Substitutions in a nanobody designed against a bacterial dehydratase

The target was a dehydratase from the Terrabacteria group, with the sequence: MFFEDFEVGQVFTSQGRTITETDVVLFAGWSWDTNPPHTDAESMRDSRFGGRIAHGMLGISVAMGLASRLGVFEDSSIALLGIDEWRFTAPIRIGDTVRCRVEIVGARATSRGDAGILDRRFELRNQHDEVVQEGRIGLMVSRRPAD

The starting binder was a 126-residue nanobody (VHH): QVQLVETGGGLVQPGGSLRLSCTASGFRFKYYVMNWVRQAPGKGLEWLSGINFNGGYTYYADSVKGRFTISRDNAKNTLYLQMNSLQPDDTAVYFCAKDLAVVNYDNNFTPGLSYWGQGTQVTVSS

Predicted structure:
Amino acid sequence: MFFEDFEVGQVFTSQGRTITETDVVLFAGWSWDTNPPHTDAESMRDSRFGGRIAHGMLGISVAMGLASRLGVFEDSSIALLGIDEWRFTAPIRIGDTVRCRVEIVGARATSRGDAGILDRRFELRNQHDEVVQEGRIGLMVSRRPAD
Amino acid sequence: QVQLVETGGGLVQPGGSLRLSCTASGFRFKYYVMNWVRQAPGKGLEWLSGINFNGGYTYYADSVKGRFTISRDNAKNTLYLQMNSLQPDDTAVYFCAKDLAVVNYDNNFTPGLSYWGQGTQVTVSS
């Protein structure tokens, strides 16, 4: 889909993705975020979370991957513009399945008229349909090519 | 003005088949999920089937799975429902409906119906 194909109020819901222990271990190792909430199962067993939790930044990364698998942005995507008002509203636990819901809340041409800007509301939801993360991610998209 | 016009209803014997069509205008048909719903006499609306904007993913209620097939032709702005092995309890008014969604890959599909047509009557009787 190109800029002209997007309309305010359009909604996109991804497939599910289960968050595994491997995902959390690899993210901790790769990011160097080895804080005990993500790595120390013993200390977290008796915590308010009842076990290790995924990193907040793992959640954002997974949301972007799920949005990519929608198959509607990839042909026109020029640049991510920012992540705004992102909130971590509930933990992601090992074994949770998450889905991404994307809504177009704004669409405008650039001042030069050669591209468009999409204001996108993201919700990451678990298997209980609870919002675990939410925010806005702006995307610059191309216009439909002239033939 | 969104317009959805259903055709292809009629009287059919049990075990028979019908093909419903829905011609769409007044919106960009090729960018939205489309649905079939029905209303039996004295009953509420029952969601039957949905299809993603490009036809790449289809959904069915358990009551029609394996008997009904949804399809679309985006070049003709037309939605279809192939109904096989029809039984008397399939008797209803059948509606096509526009969704708010472009794609939905959730197996627990919940349609966001925004507009629907006048419907076409399907009667299954001996």
């Amino acid at each position: 889909m190109f800029f002209e194909d997007f309309e305010v109020g359009q909604v996109f819901t991804s497939q599910g993705r289960t968050i595994t222990e491997t995902d959390v271990v690899l993210f901790a190792g790769w990011s160097w975020d080895t804080n005990p909430p993500h790595t120390d199962a013993e200390s977290m067993r008796d915590s308010r979370f009842g076990g290790r939790i995924a990193h907040g930044m793992l959640g954002i990364s997974v949301a972007m991957g799920l949005a990519s698998r929608l198959g509607v942005f990839e042909d026109s995507s020029i640049a991510l513009l920012g992540i705004d008002e992102w909130r971590f509203t509930a933990p992601i636990r090992i074994g949770d399945t998450v889905r991404c819901r994307v809504e177009i809340v704004g669409a405008r041409a650039t001042s030069r008229g050669d591209a468009g800007i999409l204001d996108r509301r993201f919700e990451l939801r678990n298997q209980h349909d609870e919002v675990v993360q939410e925010g806005r991610i702006g995307l610059m998209v191309s216009r439909r090519p002239a033939d | 003005q969104v317009q959805l016009v259903e055709t292809g209803g009629g009287l059919v014997q049990p075990g028979g088949s019908l093909r419903l069509s829905c011609t769409a205008s007044g919106f960009r048909f090729k960018y939205y999920v489309m649905n079939w719903v029905r209303q039996a006499p004295g009953k509420g609306l029952e969601w039957l089937s949905g299809i993603n904007f490009n036809g790449g993913y289809t959904y069915y209620a358990d009551s029609v799975k394996g008997r009904f097939t949804i399809s679309r032709d985006n070049a003709k702005n037309t939605l279809y429902l192939q109904m096989n092995s029809l039984q008397p309890d399939d008797t209803a008014v059948y509606f096509c409906a526009k969704d708010l969604a472009v794609v939905n890959y959730d197996n627990n599909f919940t349609p966001g119906l925004s507009y629907w047509g006048q419907g076409t009557q399907v009667t299954v009787s001996s």

The site on the target comprised a strand from Gly9 to Thr13, the residues flanking it, and a neighbouring surface that included Met1, Leu70, Val72 and Arg99. The nanobody approached it mainly through its first and third complementarity-determining regions, CDR1 and CDR3. Residues are numbered sequentially along each chain, without an antibody scheme.

Each trial was compared with the baseline, the best design up to that point. All structures and changes in binding were computational predictions rather than experimental observations.

1. The substitution N104P replaced a CDR3 asparagine that rested against target Thr13. Predicted binding was greatly reduced, and the variant could not be placed reliably on the target. Proline lacks an amide hydrogen and restricts the backbone, so it may have distorted this stretch of the loop.

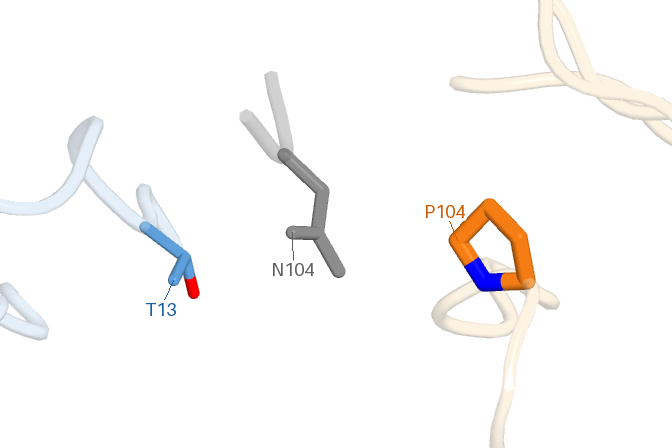
N104P, overlaid on the baseline pose beside target Thr13, with the old side chain in gray, the new one in orange and target residues in blue. Throughout, dashed lines are the polar contacts of just the one model drawn; only those that persist from model to model count as bonds in the text.

2. In V103L, leucine replaced a CDR3 valine that touched target Phe12 and shared a backbone hydrogen bond with Thr13. A large reduction in predicted binding followed. No dependable pose emerged, although the loss of β-branching, which favors an extended backbone, was a plausible cause.

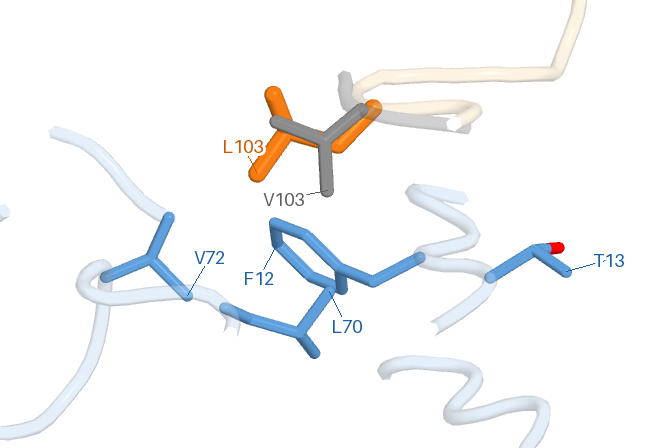
V103L with target Phe12, Thr13, Leu70 and Val72.

3. R28P removed a CDR1 arginine that hydrogen-bonded to the backbone of target Glu4, touched Asp5 and formed a salt bridge with Glu7. Predicted binding improved greatly, and the variant became the baseline. Pro28 kept only the Asp5 contact. Binder Tyr31 left target Asp5 for Val72, while binder Tyr32 traded its hydrogen bond to target Glu7 for one to the Asp5 backbone and gained contact with Met1. Proline may have stiffened CDR1 in a shape that seated the nanobody better.

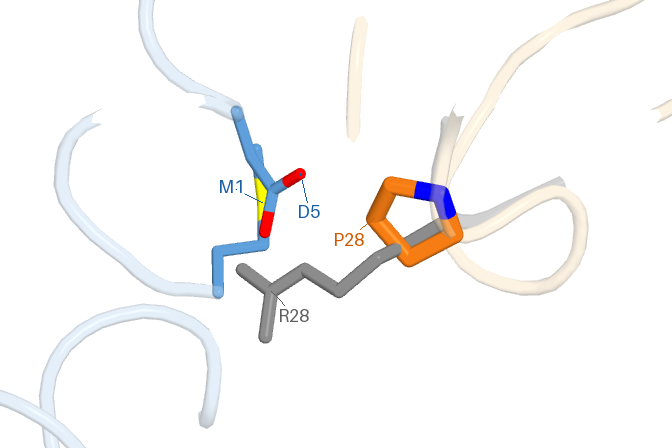
R28P near target Met1 and Asp5, with the previous binder overlaid on the new pose.

4. Binder Leu100, in CDR3, lay against target Glu7, Gly9 and Gln10 and made a backbone hydrogen bond with Val11. With L100I, predicted binding was sharply reduced. Isoleucine preserved the hydrogen bond but lost the packing, suggesting that a branch closer to the backbone fitted this surface poorly.

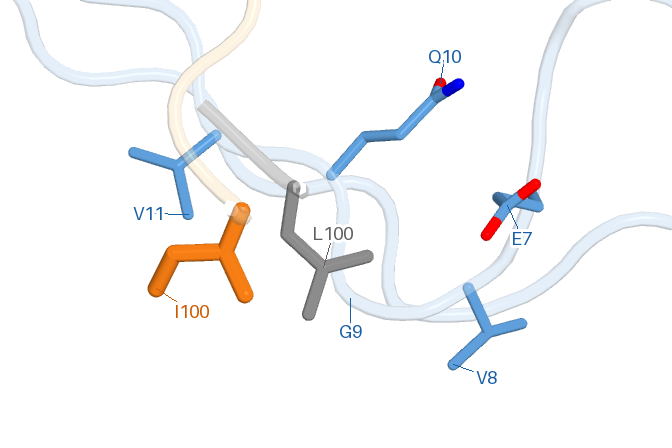
L100I alongside target residues Glu7 to Val11.

5. Y105V altered a CDR3 tyrosine that contacted target Ser14 and Gln15, and whose backbone hydrogen-bonded to Thr13 and Arg99. The substitution greatly reduced predicted binding. The complex could no longer be modelled with confidence; valine may have been too small to replace the ring.

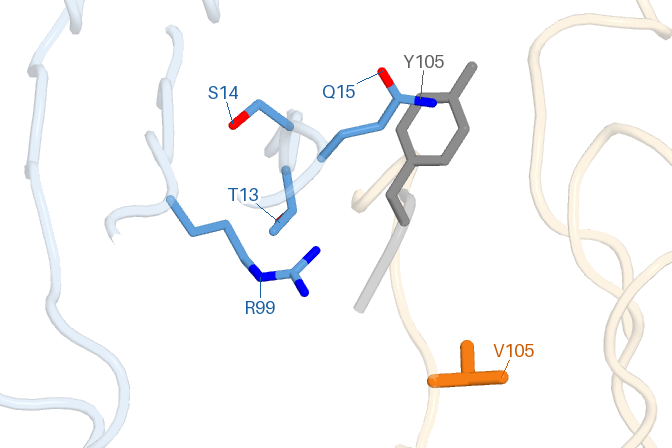
Y105V, overlaid on the baseline pose, with target Thr13, Ser14, Gln15 and Arg99.

6. D106Q and G112R were introduced together in CDR3, where Asp106 touched target Thr13 and Gly112 had no consistent partner. Predicted binding improved, and both were carried forward. Gln106 lay against target Thr13 and Arg99, although binder Tyr105 lost its bond to the latter. Arg112 hydrogen-bonded to the backbone of target Gly9 while approaching the like-charged Arg101. The added contacts probably outweighed these costs, but neither substitution could be credited alone.

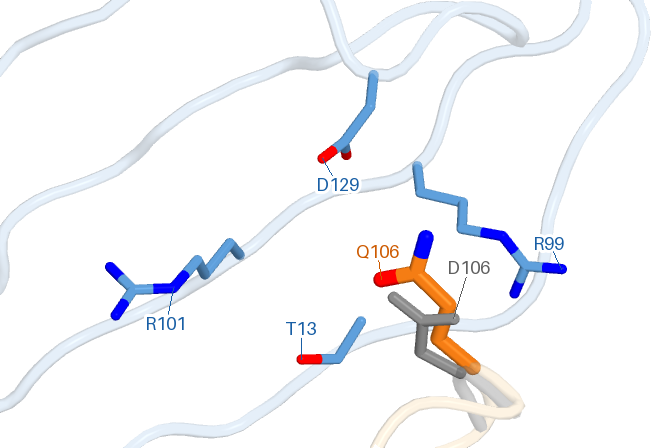
D106Q with target Thr13, Arg99, Arg101 and Asp129.

7. L100Y put tyrosine in place of the leucine lying across target Glu7, Gly9 and Gln10. Predicted binding was much reduced, and no reliable pose was obtained. Taken with the isoleucine result, this implied a requirement for leucine's shape that a large, rigid ring could not meet.

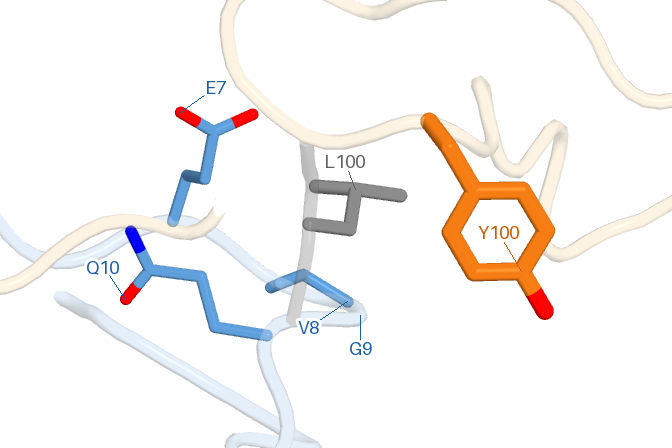
L100Y, overlaid on the baseline pose, with target Glu7 to Gln10.

8. This trial combined A101E, at a CDR3 alanine that grazed target Val11, with Y105F, at the tyrosine beside target Ser14 and Gln15. Predicted binding was essentially unchanged, and the baseline was retained. Glu101 made fuller contact with Val11, and Phe105 reproduced the tyrosine's interactions. The hydroxyl therefore appeared dispensable, unless the substitutions offset each other.

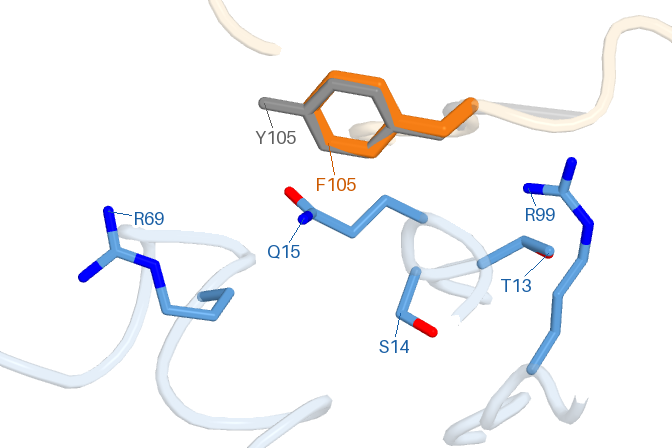
Y105F with target Thr13, Ser14, Gln15, Arg69 and Arg99.

9. N104A shortened the asparagine adjoining target Thr13, and predicted binding was greatly reduced. Alanine scarcely reached Thr13, and binder Val103 lost contact with target Val72. Since proline had also fared badly, the asparagine side chain may have helped to hold the local conformation of CDR3.

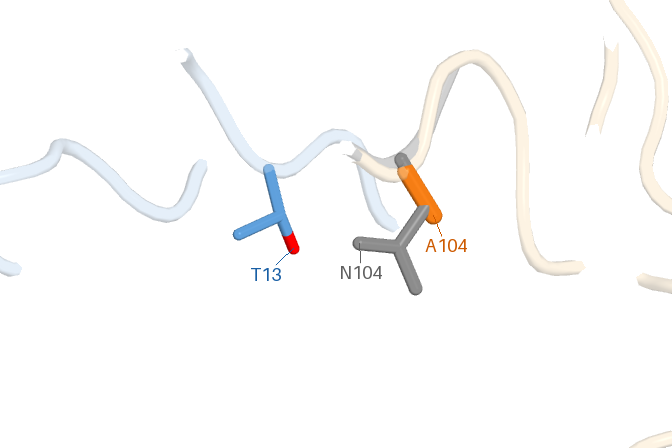
N104A beside target Thr13.

10. A101T exchanged the alanine at the edge of target Val11 for threonine. This improved predicted binding and gave a new baseline. Thr101 still only brushed Val11, so direct contact did not explain the gain. Its β-branched side chain may have favored an extended backbone, and binder Arg112 no longer sat near target Arg101, possibly easing repulsion.

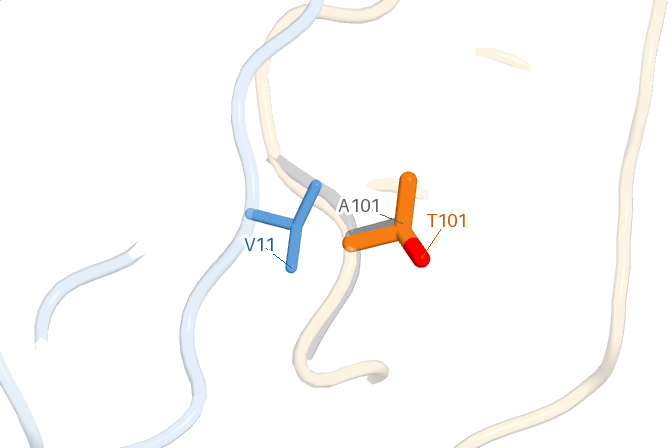
A101T beside target Val11.

11. V103L was tested on this baseline, in which the valine touched target Leu70 and Val72 and retained its backbone bond to Thr13. Predicted binding was reduced. Leucine kept the same partners, while binder Tyr105 gained contact with target Leu70 and binder Arg112 formed a salt bridge with target Glu103, again close to Arg101. These mixed changes offered no clear explanation, though valine's backbone preference remained a possibility.

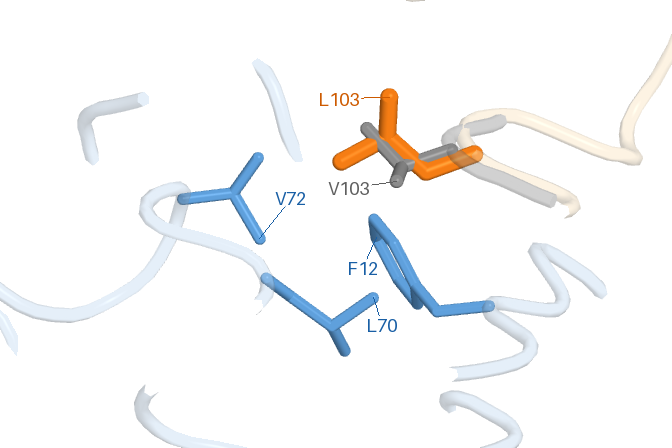
V103L with target Phe12, Leu70 and Val72.

12. L100I was also repeated, replacing the leucine that spanned target Glu7, Gly9 and Gln10 and bonded to Val11. The reduction in predicted binding was again large. Isoleucine lost the Glu7 contact and the Val11 hydrogen bond, and binder Arg112 lost its bond to target Gly9, suggesting that a poor side-chain fit disturbed the backbone pairing.

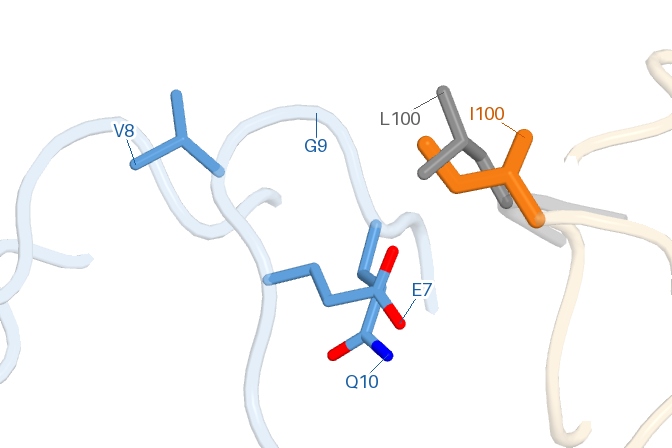
L100I with target Glu7, Val8, Gly9 and Gln10.

13. Y31F and Y105L changed the CDR1 tyrosine touching target Met1 and Val72 and the CDR3 tyrosine touching target Ser14 and Gln15. Together they greatly reduced predicted binding. Both new residues kept these partners, and the Leu105 backbone added a bond to target Arg99, so the contacts did not account for the loss. A need for a ring at binder position 105 would fit the earlier variants, but Y31F could also have contributed.

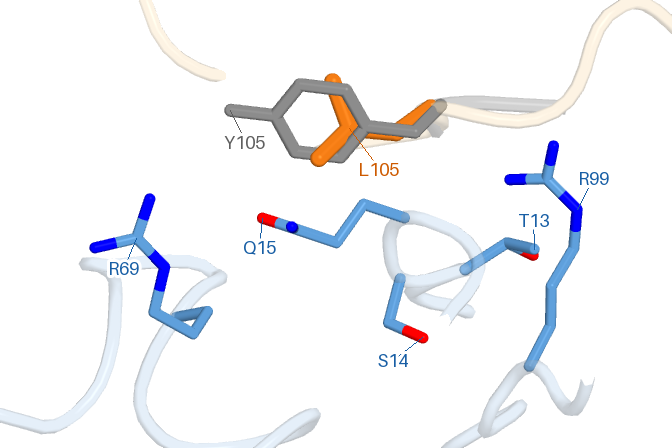
Y105L with target Thr13, Ser14, Gln15, Arg69 and Arg99.

14. V103L, at the valine against target Leu70 and Val72, was paired with Q106S, at the glutamine against target Thr13 and Arg99. Predicted binding was strongly reduced. Leu103 maintained the valine's contacts, whereas Ser106 touched only Arg99. The loss exceeded that from V103L alone on this baseline, suggesting that glutamine's longer reach was useful.

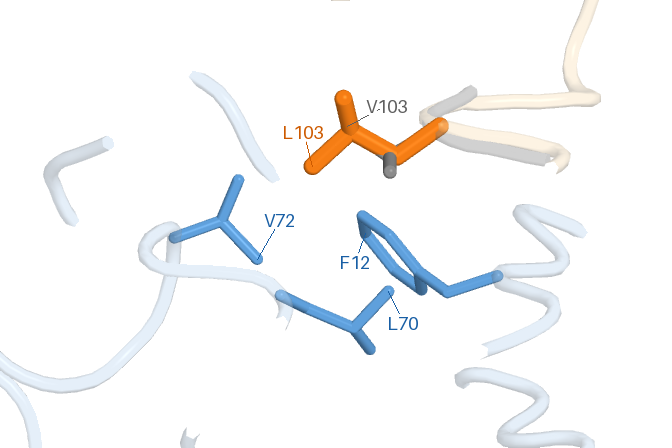
V103L in the double variant, with target Phe12, Leu70 and Val72.

15. V102Y enlarged a CDR3 valine that sat among target Met1, Gln10 and Phe12 and made a backbone hydrogen bond with Val11. The variant showed greatly reduced predicted binding and had no trustworthy pose. Tyrosine was probably too bulky for this enclosed position.

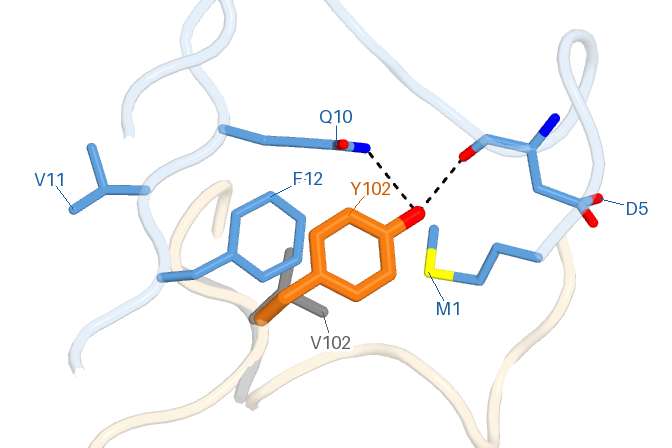
V102Y with target Met1, Asp5, Gln10, Val11 and Phe12.

16. With V103N, an amide replaced the valine side chain facing target Leu70 and Val72. Predicted binding was reduced by a wide margin. Asparagine kept the backbone bond to target Thr13 and added a hydrogen bond to the Leu70 backbone, but this apparently could not compensate for the hydrophobic packing it lost.

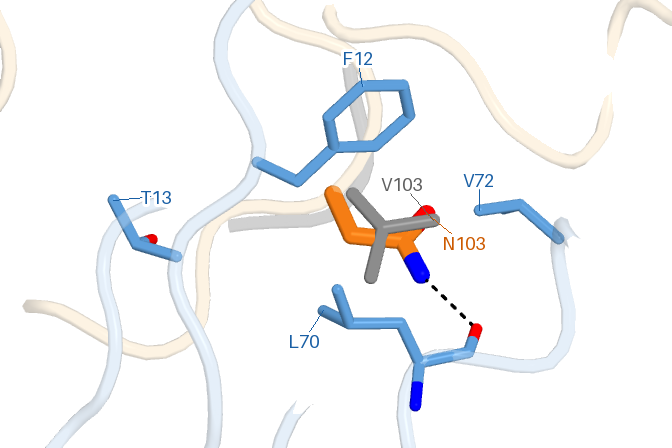
V103N with target Phe12, Thr13, Leu70 and Val72.

17. P28A replaced the CDR1 proline resting on target Asp5. Predicted binding was reduced. Alanine made no persistent contact with the target, consistent with the proline ring supplying both a small packing surface and a restraint on the loop.

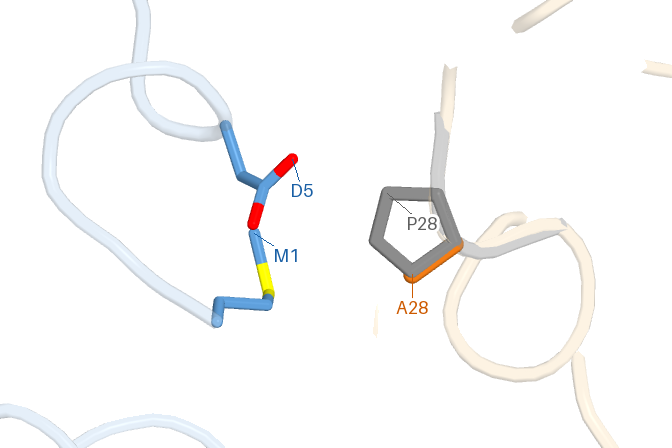
P28A near target Met1 and Asp5.

The best design was the baseline established in trial 10, which carried R28P, A101T, D106Q and G112R and had greatly improved predicted binding relative to the start. Its sequence was: QVQLVETGGGLVQPGGSLRLSCTASGFPFKYYVMNWVRQAPGKGLEWLSGINFNGGYTYYADSVKGRFTISRDNAKNTLYLQMNSLQPDDTAVYFCAKDLTVVNYQNNFTPRLSYWGQGTQVTVSS

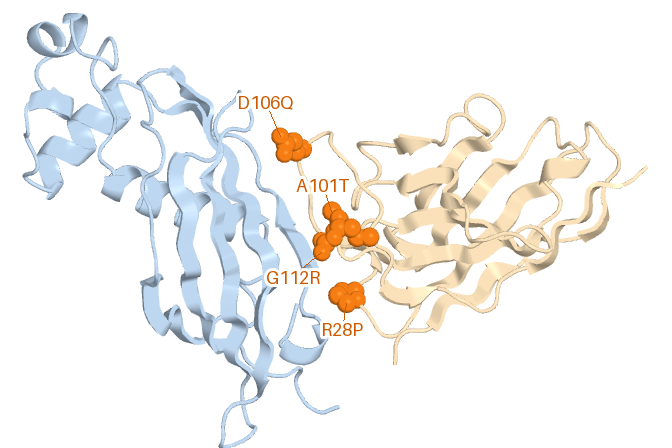
The final complex, with the target in pale blue, the binder in pale orange and side chains differing from the start as orange spheres.

Overall, the predictions favored a CDR3 paired with the target strand, with backbone hydrogen bonds from binder positions 100 and 102 to target Val11, and from 103 and 105 to target Thr13. Along this binder segment they preferred leucine at 100, threonine at 101, compact hydrophobic valines at 102 and 103, asparagine at 104 and probably an aromatic ring at 105. Binder Gln106 and Arg112 were favored as a pair. In CDR1, proline was preferred at 28, with Tyr31 and Tyr32 covering target Met1, while binder Lys98 in CDR3 formed a salt bridge with target Glu7.

The predictions argued against large rings at binder positions 100 and 102, isoleucine at 100, leucine or asparagine at 103, proline or alanine at 104, and valine at 105. Side-chain shape appeared to matter as much as hydrophobicity on this surface, since even conservative exchanges among aliphatic residues reduced predicted binding.